How does a binder grip a surface that mixes oily, aromatic side chains with charged ones? It must cover the oily patches without crowding them, and repay any polar group it takes out of water with a suitable partner. Here the binder is a nanobody, and the target is a BioG family pimeloyl-ACP methyl esterase from an unclassified Fusobacterium.

Target sequence: MGWSFGCWYLTKYLIDNSIKTDKAIAINGHSKTIGKYGIAPKMFNLTLDTLTYENLLKFYENMGIDREIFIPKRDFNSIKDELEIFGKNYKEMGNIFNFAFVGENDRIIPGKKQIRYWKENDISPYILQCEHYPFIQKDMFNTIIKRVQNELSK

Starting nanobody: QVQLQESGGGLVQAGGSLRLSCAASGTTGIIPPAGWYRQAPGKERELVASITRGGSTYYADSVKGRFTISRDNAKNTVYLQMNSLKPEDTAVYYCAVLELHGRLHGILALYWGQGTQVTVSS

Every structure and effect here is computational: a prediction, not an assay, decides each outcome. Numbering runs sequentially along each chain, with no antibody scheme. Each candidate carries one binder mutation and is compared with the parent, the best design so far. The partners listed for a binder residue always belong to the target.

Q: Arg53 in CDR2 rests against Gly64 and forms a salt bridge with Asp66. Does R53L reduce predicted affinity?

A: No, it leaves it about as is. Leu53 lies against Arg67 and Glu68 instead, and the binder's Ile107 and Leu108 gain contacts. The bridge may be worth little, or the new packing may offset its loss.

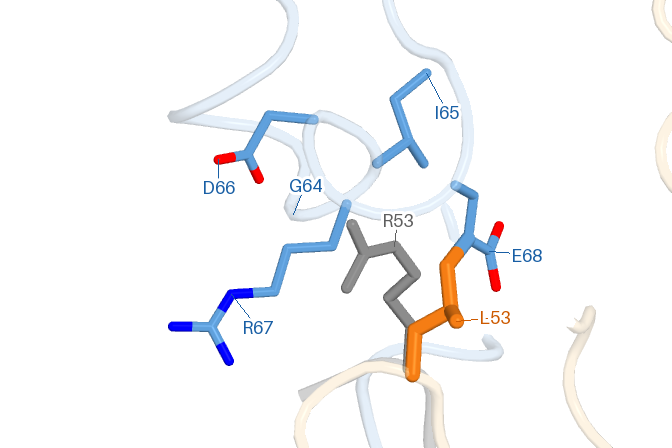
R53L near target Gly64, Asp66, Arg67 and Glu68, with the old side chain gray, the new one orange and target residues blue. Here and below, any dashes link polar atoms that lie close in one sampled model; the description keeps to bonds found in a majority of the models.

Q: Ile30 in CDR1 grazes Asp66. By your best estimate, does I30K strengthen, weaken or preserve binding?

A: Preserves it, by this estimate. Lys30 only brushes Arg67 and Glu68, and the binder's Arg53 loses its bridge. The added charge seems to find no firm partner.

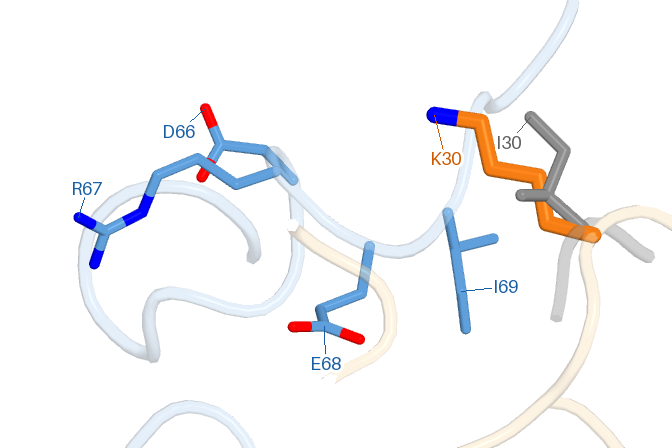
I30K beside target Asp66, Arg67 and Glu68.

Q: The parent still has Arg53, paired with Asp66. Is predicted binding worse or better with R53I?

A: Neither; essentially unchanged. Ile53 leans on Glu68, with the same gains elsewhere as for leucine. Position 53 apparently needs no charge.

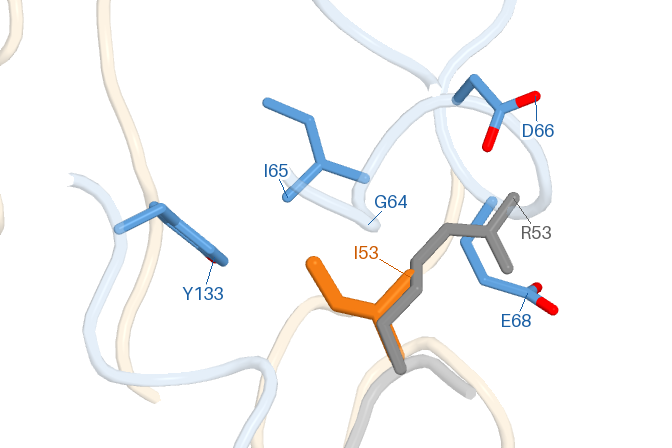
R53I with target Gly64, Asp66 and Glu68.

Q: Gly102 in CDR3 makes faint contact with Phe70. Statement: G102D would impair recognition of the target. True?

A: True, recognition is predicted to suffer. Asp102 sits at the edge of Glu82, and the binder's Leu98 leaves target Ile145. Like charges may repel, or the loop may need glycine's flexibility.

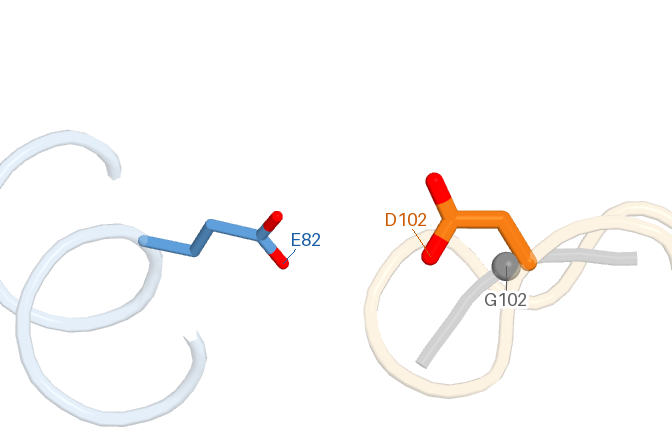
G102D next to target Glu82.

Q: Arg103 in CDR3 hydrogen-bonds to Tyr60 and Ser78, lies against Ile79 and makes a salt bridge with Glu82. How does predicted binding shift, if at all, with R103N?

A: It hardly shifts. Asn103 touches Ile79 and Glu82 but makes none of those polar bonds. Perhaps they barely repay the cost of shedding water.

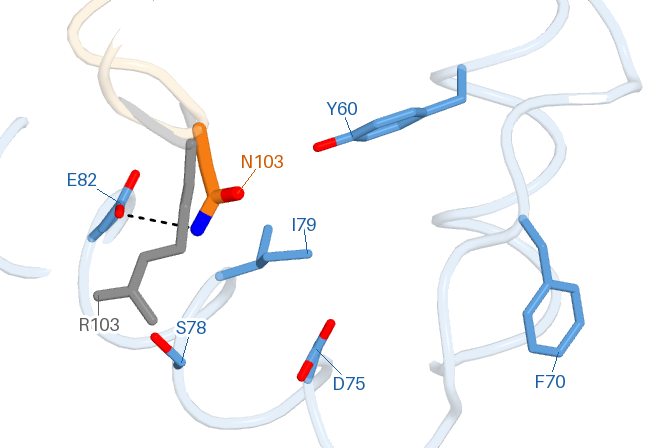
R103N among target Tyr60, Ser78, Ile79 and Glu82.

Q: Leu104 in CDR3 nestles against Ile79, Glu82 and Leu83. Tell me whether L104Y leaves the binder better or worse than the parent.

A: Far worse, as modelled. No reliable complex emerges, so contacts cannot explain it. Tyrosine's hydroxyl may be a poor match for this largely oily spot.

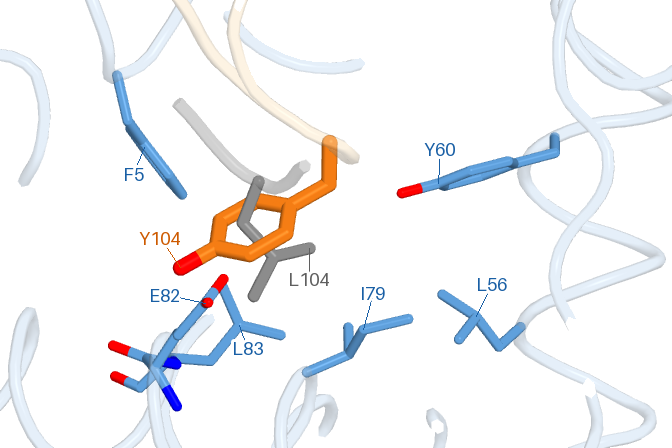
L104Y with target Ile79, Glu82 and Leu83.

Q: Tyr58 in CDR2 presses on Lys138 and Asn142. Does Y58N reduce predicted affinity?

A: No, it raises it greatly, and this candidate becomes the parent. Asn58 only skims Lys138 and Asp139, but the binder's Tyr37 now hydrogen-bonds to target Asn142. Binder Leu104 and Ile107 reach Tyr60 and Gly6, while Arg53 lets go of Asp66. Removing the ring plausibly lets the nanobody seat better.

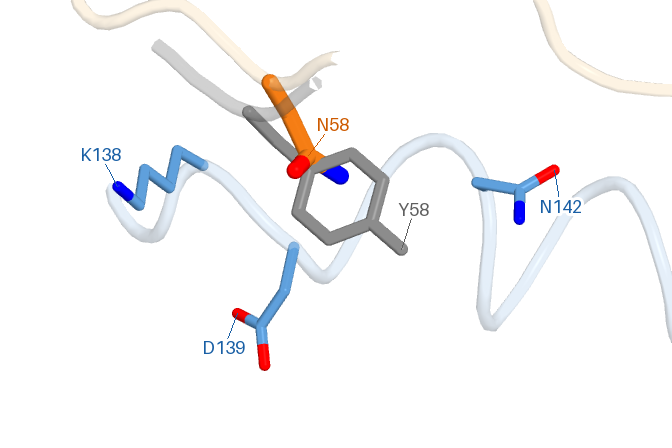
Y58N near target Lys138, Asp139 and Asn142.

Q: Ser50 in CDR2 sits against Phe141. Would you estimate that S50W strengthens, weakens or preserves binding?

A: Weakens it severely, by this estimate. The binder has no dependable placement. Serine already reaches the target's ring, so there is probably no room for an indole.

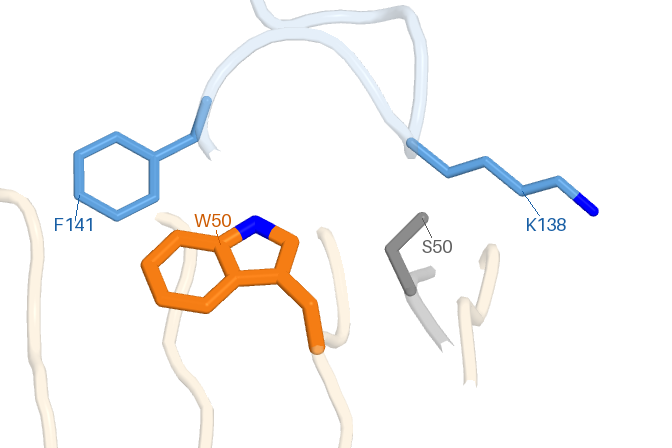
S50W beside target Lys138 and Phe141.

Q: In the present parent, Ile30 rests on Ile69. Is predicted binding worse or better with I30S?

A: Neither; about unchanged. Ser30 keeps no lasting contact and some CDR3 packing rearranges. The isoleucine pairing appears to contribute little.

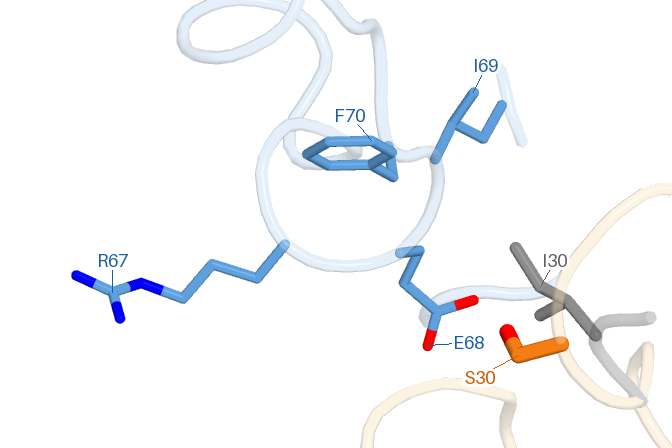
I30S with target Glu68, Ile69 and Phe70.

Q: His105 in CDR3 lies against Phe5 and Tyr9 and hydrogen-bonds to Glu82. Statement: H105F would impair recognition. True?

A: Not true; predicted recognition stays steady. Phe105 keeps both aromatic neighbours and also packs against Glu82, Leu83 and Phe86. Wider nonpolar contact may balance the lost hydrogen bond.

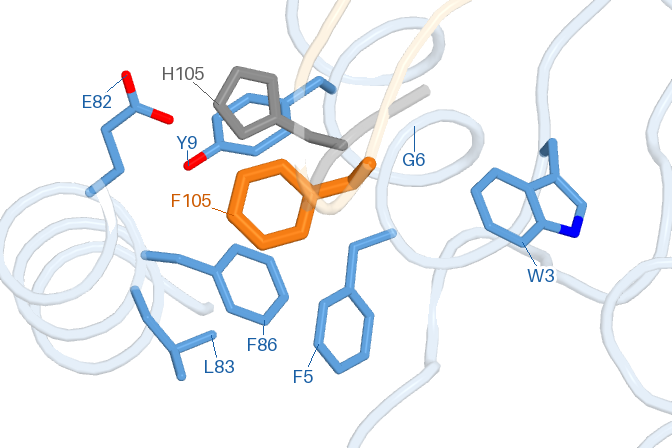
H105F among target Phe5, Tyr9, Glu82, Leu83 and Phe86.

Q: Ile107 in CDR3 covers Gly6. Can you tell me how predicted binding shifts with I107L?

A: It doesn't shift appreciably. Leu107 lightly touches Met1, Gly2, Gly6 and Leu10, suggesting that a close fit of this side chain matters little.

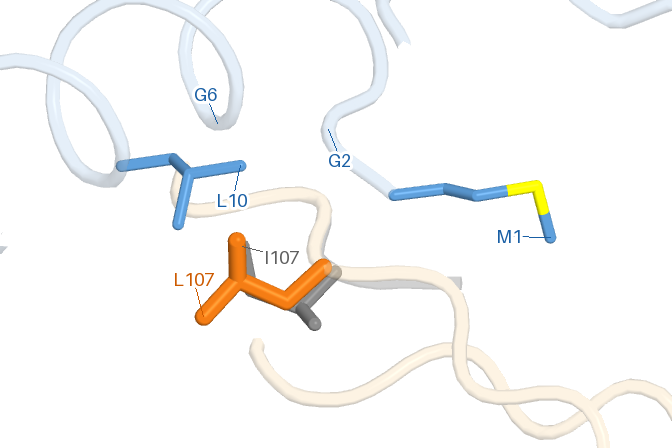
I107L near target Met1, Gly2, Gly6 and Leu10.

Q: Pro32 in CDR1 has no consistent target contact. Tell me whether P32I binds better or worse than the parent.

A: Far better in the prediction, so it joins Y58N in the new parent. Ile32 settles on Phe135, and the binder's Thr52 and the backbones of Arg53 and Gly54 now hydrogen-bond to target Glu68. Binder Tyr37 and Ser50 slip off Phe141. The gain likely combines new hydrophobic packing with better-placed loops once proline's constraint is gone.

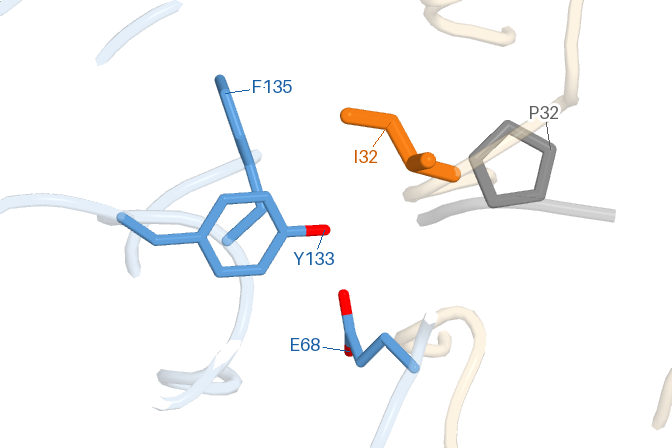
P32I with target Glu68, Tyr133 and Phe135.

Q: Gly106 in CDR3 makes a backbone-to-backbone hydrogen bond with Trp3. Does G106F reduce predicted affinity?

A: No, it stays roughly as is. Phe106 keeps that bond and contacts Trp3, Met63 and Ile65, but the binder's Leu100 loses Trp3. One contact may simply replace another.

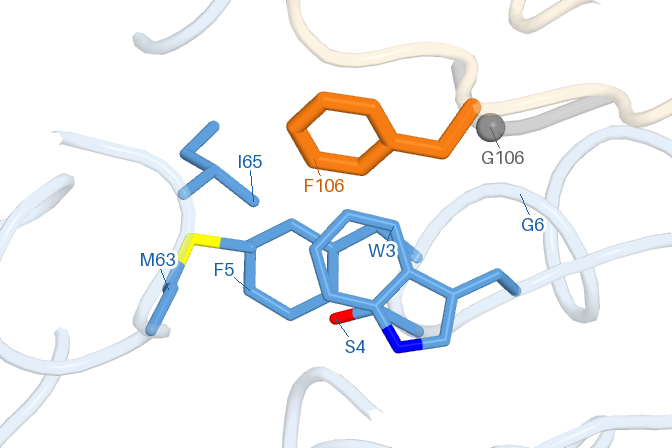
G106F beside target Trp3, Met63 and Ile65.

Q: Leu104 now touches Glu82 and Leu83. What is your estimate for L104W: does it strengthen, weaken or preserve binding?

A: Preserves it, by this estimate. Trp104 also reaches Phe5, Leu56, Phe59 and Ile79, and hydrogen-bonds to Ile79's backbone and to Glu82. The binder's Arg103 loses its bonds to Ser78 and Glu82, perhaps cancelling the gain. Size alone thus seems not to explain the tyrosine result, although the parent has since changed.

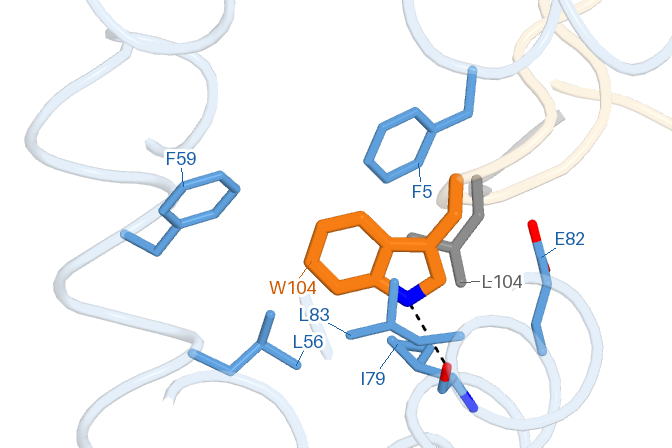
L104W among target Phe5, Leu56, Phe59, Ile79, Glu82 and Leu83.

Q: Ile107 still lies over Gly6. Is predicted binding worse or better with I107P?

A: Worse. Pro107 barely reaches Met1, Gly2 and Gly6. Binder Gly106 loses its backbone bond with target Trp3, and His105 leaves Tyr9. Since leucine is tolerated despite similarly light contact, proline's backbone restriction is the likelier cause.

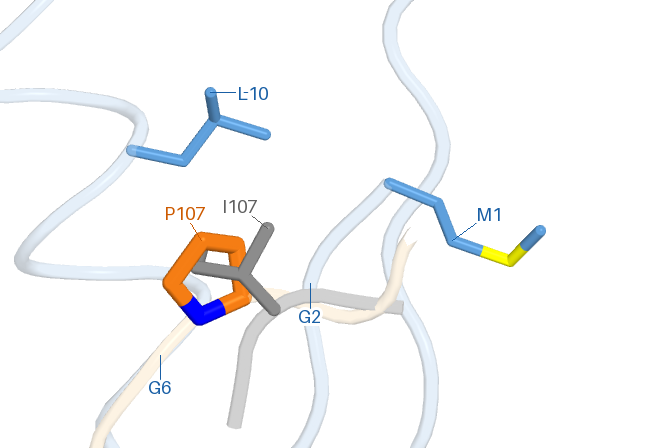
I107P near target Met1, Gly2 and Gly6.

Q: Ile30 now just brushes Ile69. Statement: I30T would impair recognition. True?

A: Not true; computed recognition holds steady. Thr30 makes no stable contact, and the binder's Ile32 picks up Ile69. As with lysine and serine, position 30 looks peripheral.

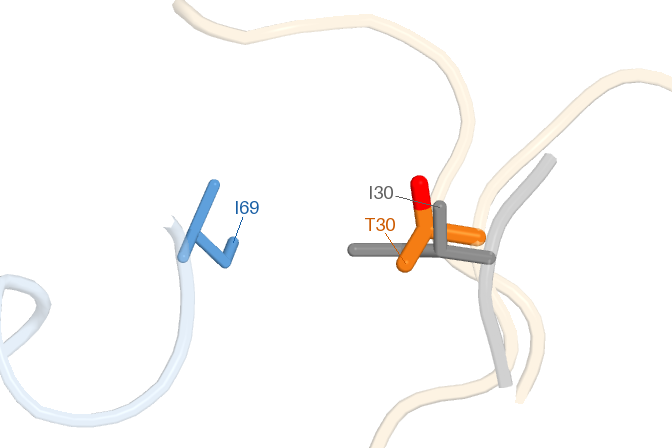
I30T beside target Ile69.

The best design overall is P32I+Y58N, predicted to bind far better than the start, with a confidently modelled interface.

Final nanobody: QVQLQESGGGLVQAGGSLRLSCAASGTTGIIIPAGWYRQAPGKERELVASITRGGSTNYADSVKGRFTISRDNAKNTVYLQMNSLKPEDTAVYYCAVLELHGRLHGILALYWGQGTQVTVSS

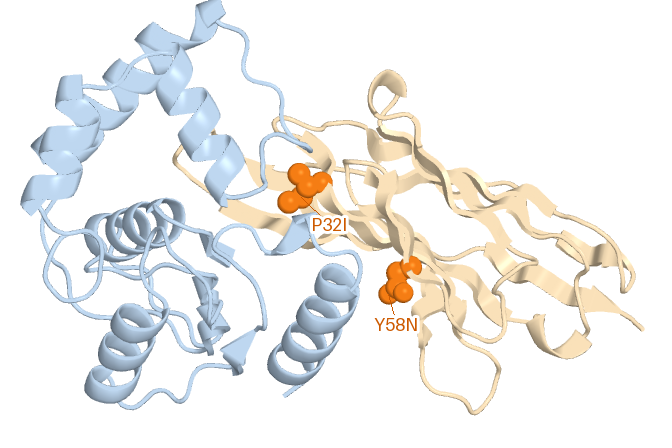
The final complex, with the target pale blue, the binder pale orange and the P32I and Y58N side chains as orange spheres.

What, then, does this target want? The predictions favor hydrophobic cover for its Phe135 and Phe141, supplied by binder Ile32, Pro33, Ala96 and Leu98, of which only position 32 is tested. They favor a small residue at 50 and asparagine over tyrosine at 58. That arrangement comes with hydrogen bonds from binder Tyr37 to target Asn142 and from binder residues 52 to 54 to target Glu68.

In CDR3, the predictions favor keeping the backbone of 106 and 108 paired with target Trp3 and Met1. Leucine or tryptophan suits 104, histidine or phenylalanine suits 105, and isoleucine or leucine suits 107. Position 30 is permissive, and the starting salt bridges at 53 and 103 each appear dispensable.

The substitutions predicted to hurt are tryptophan at 50, aspartate at 102, tyrosine at 104 and proline at 107. Extra contacts alone do not ensure a gain: both large improvements accompany new hydrogen bonds away from the mutated residue.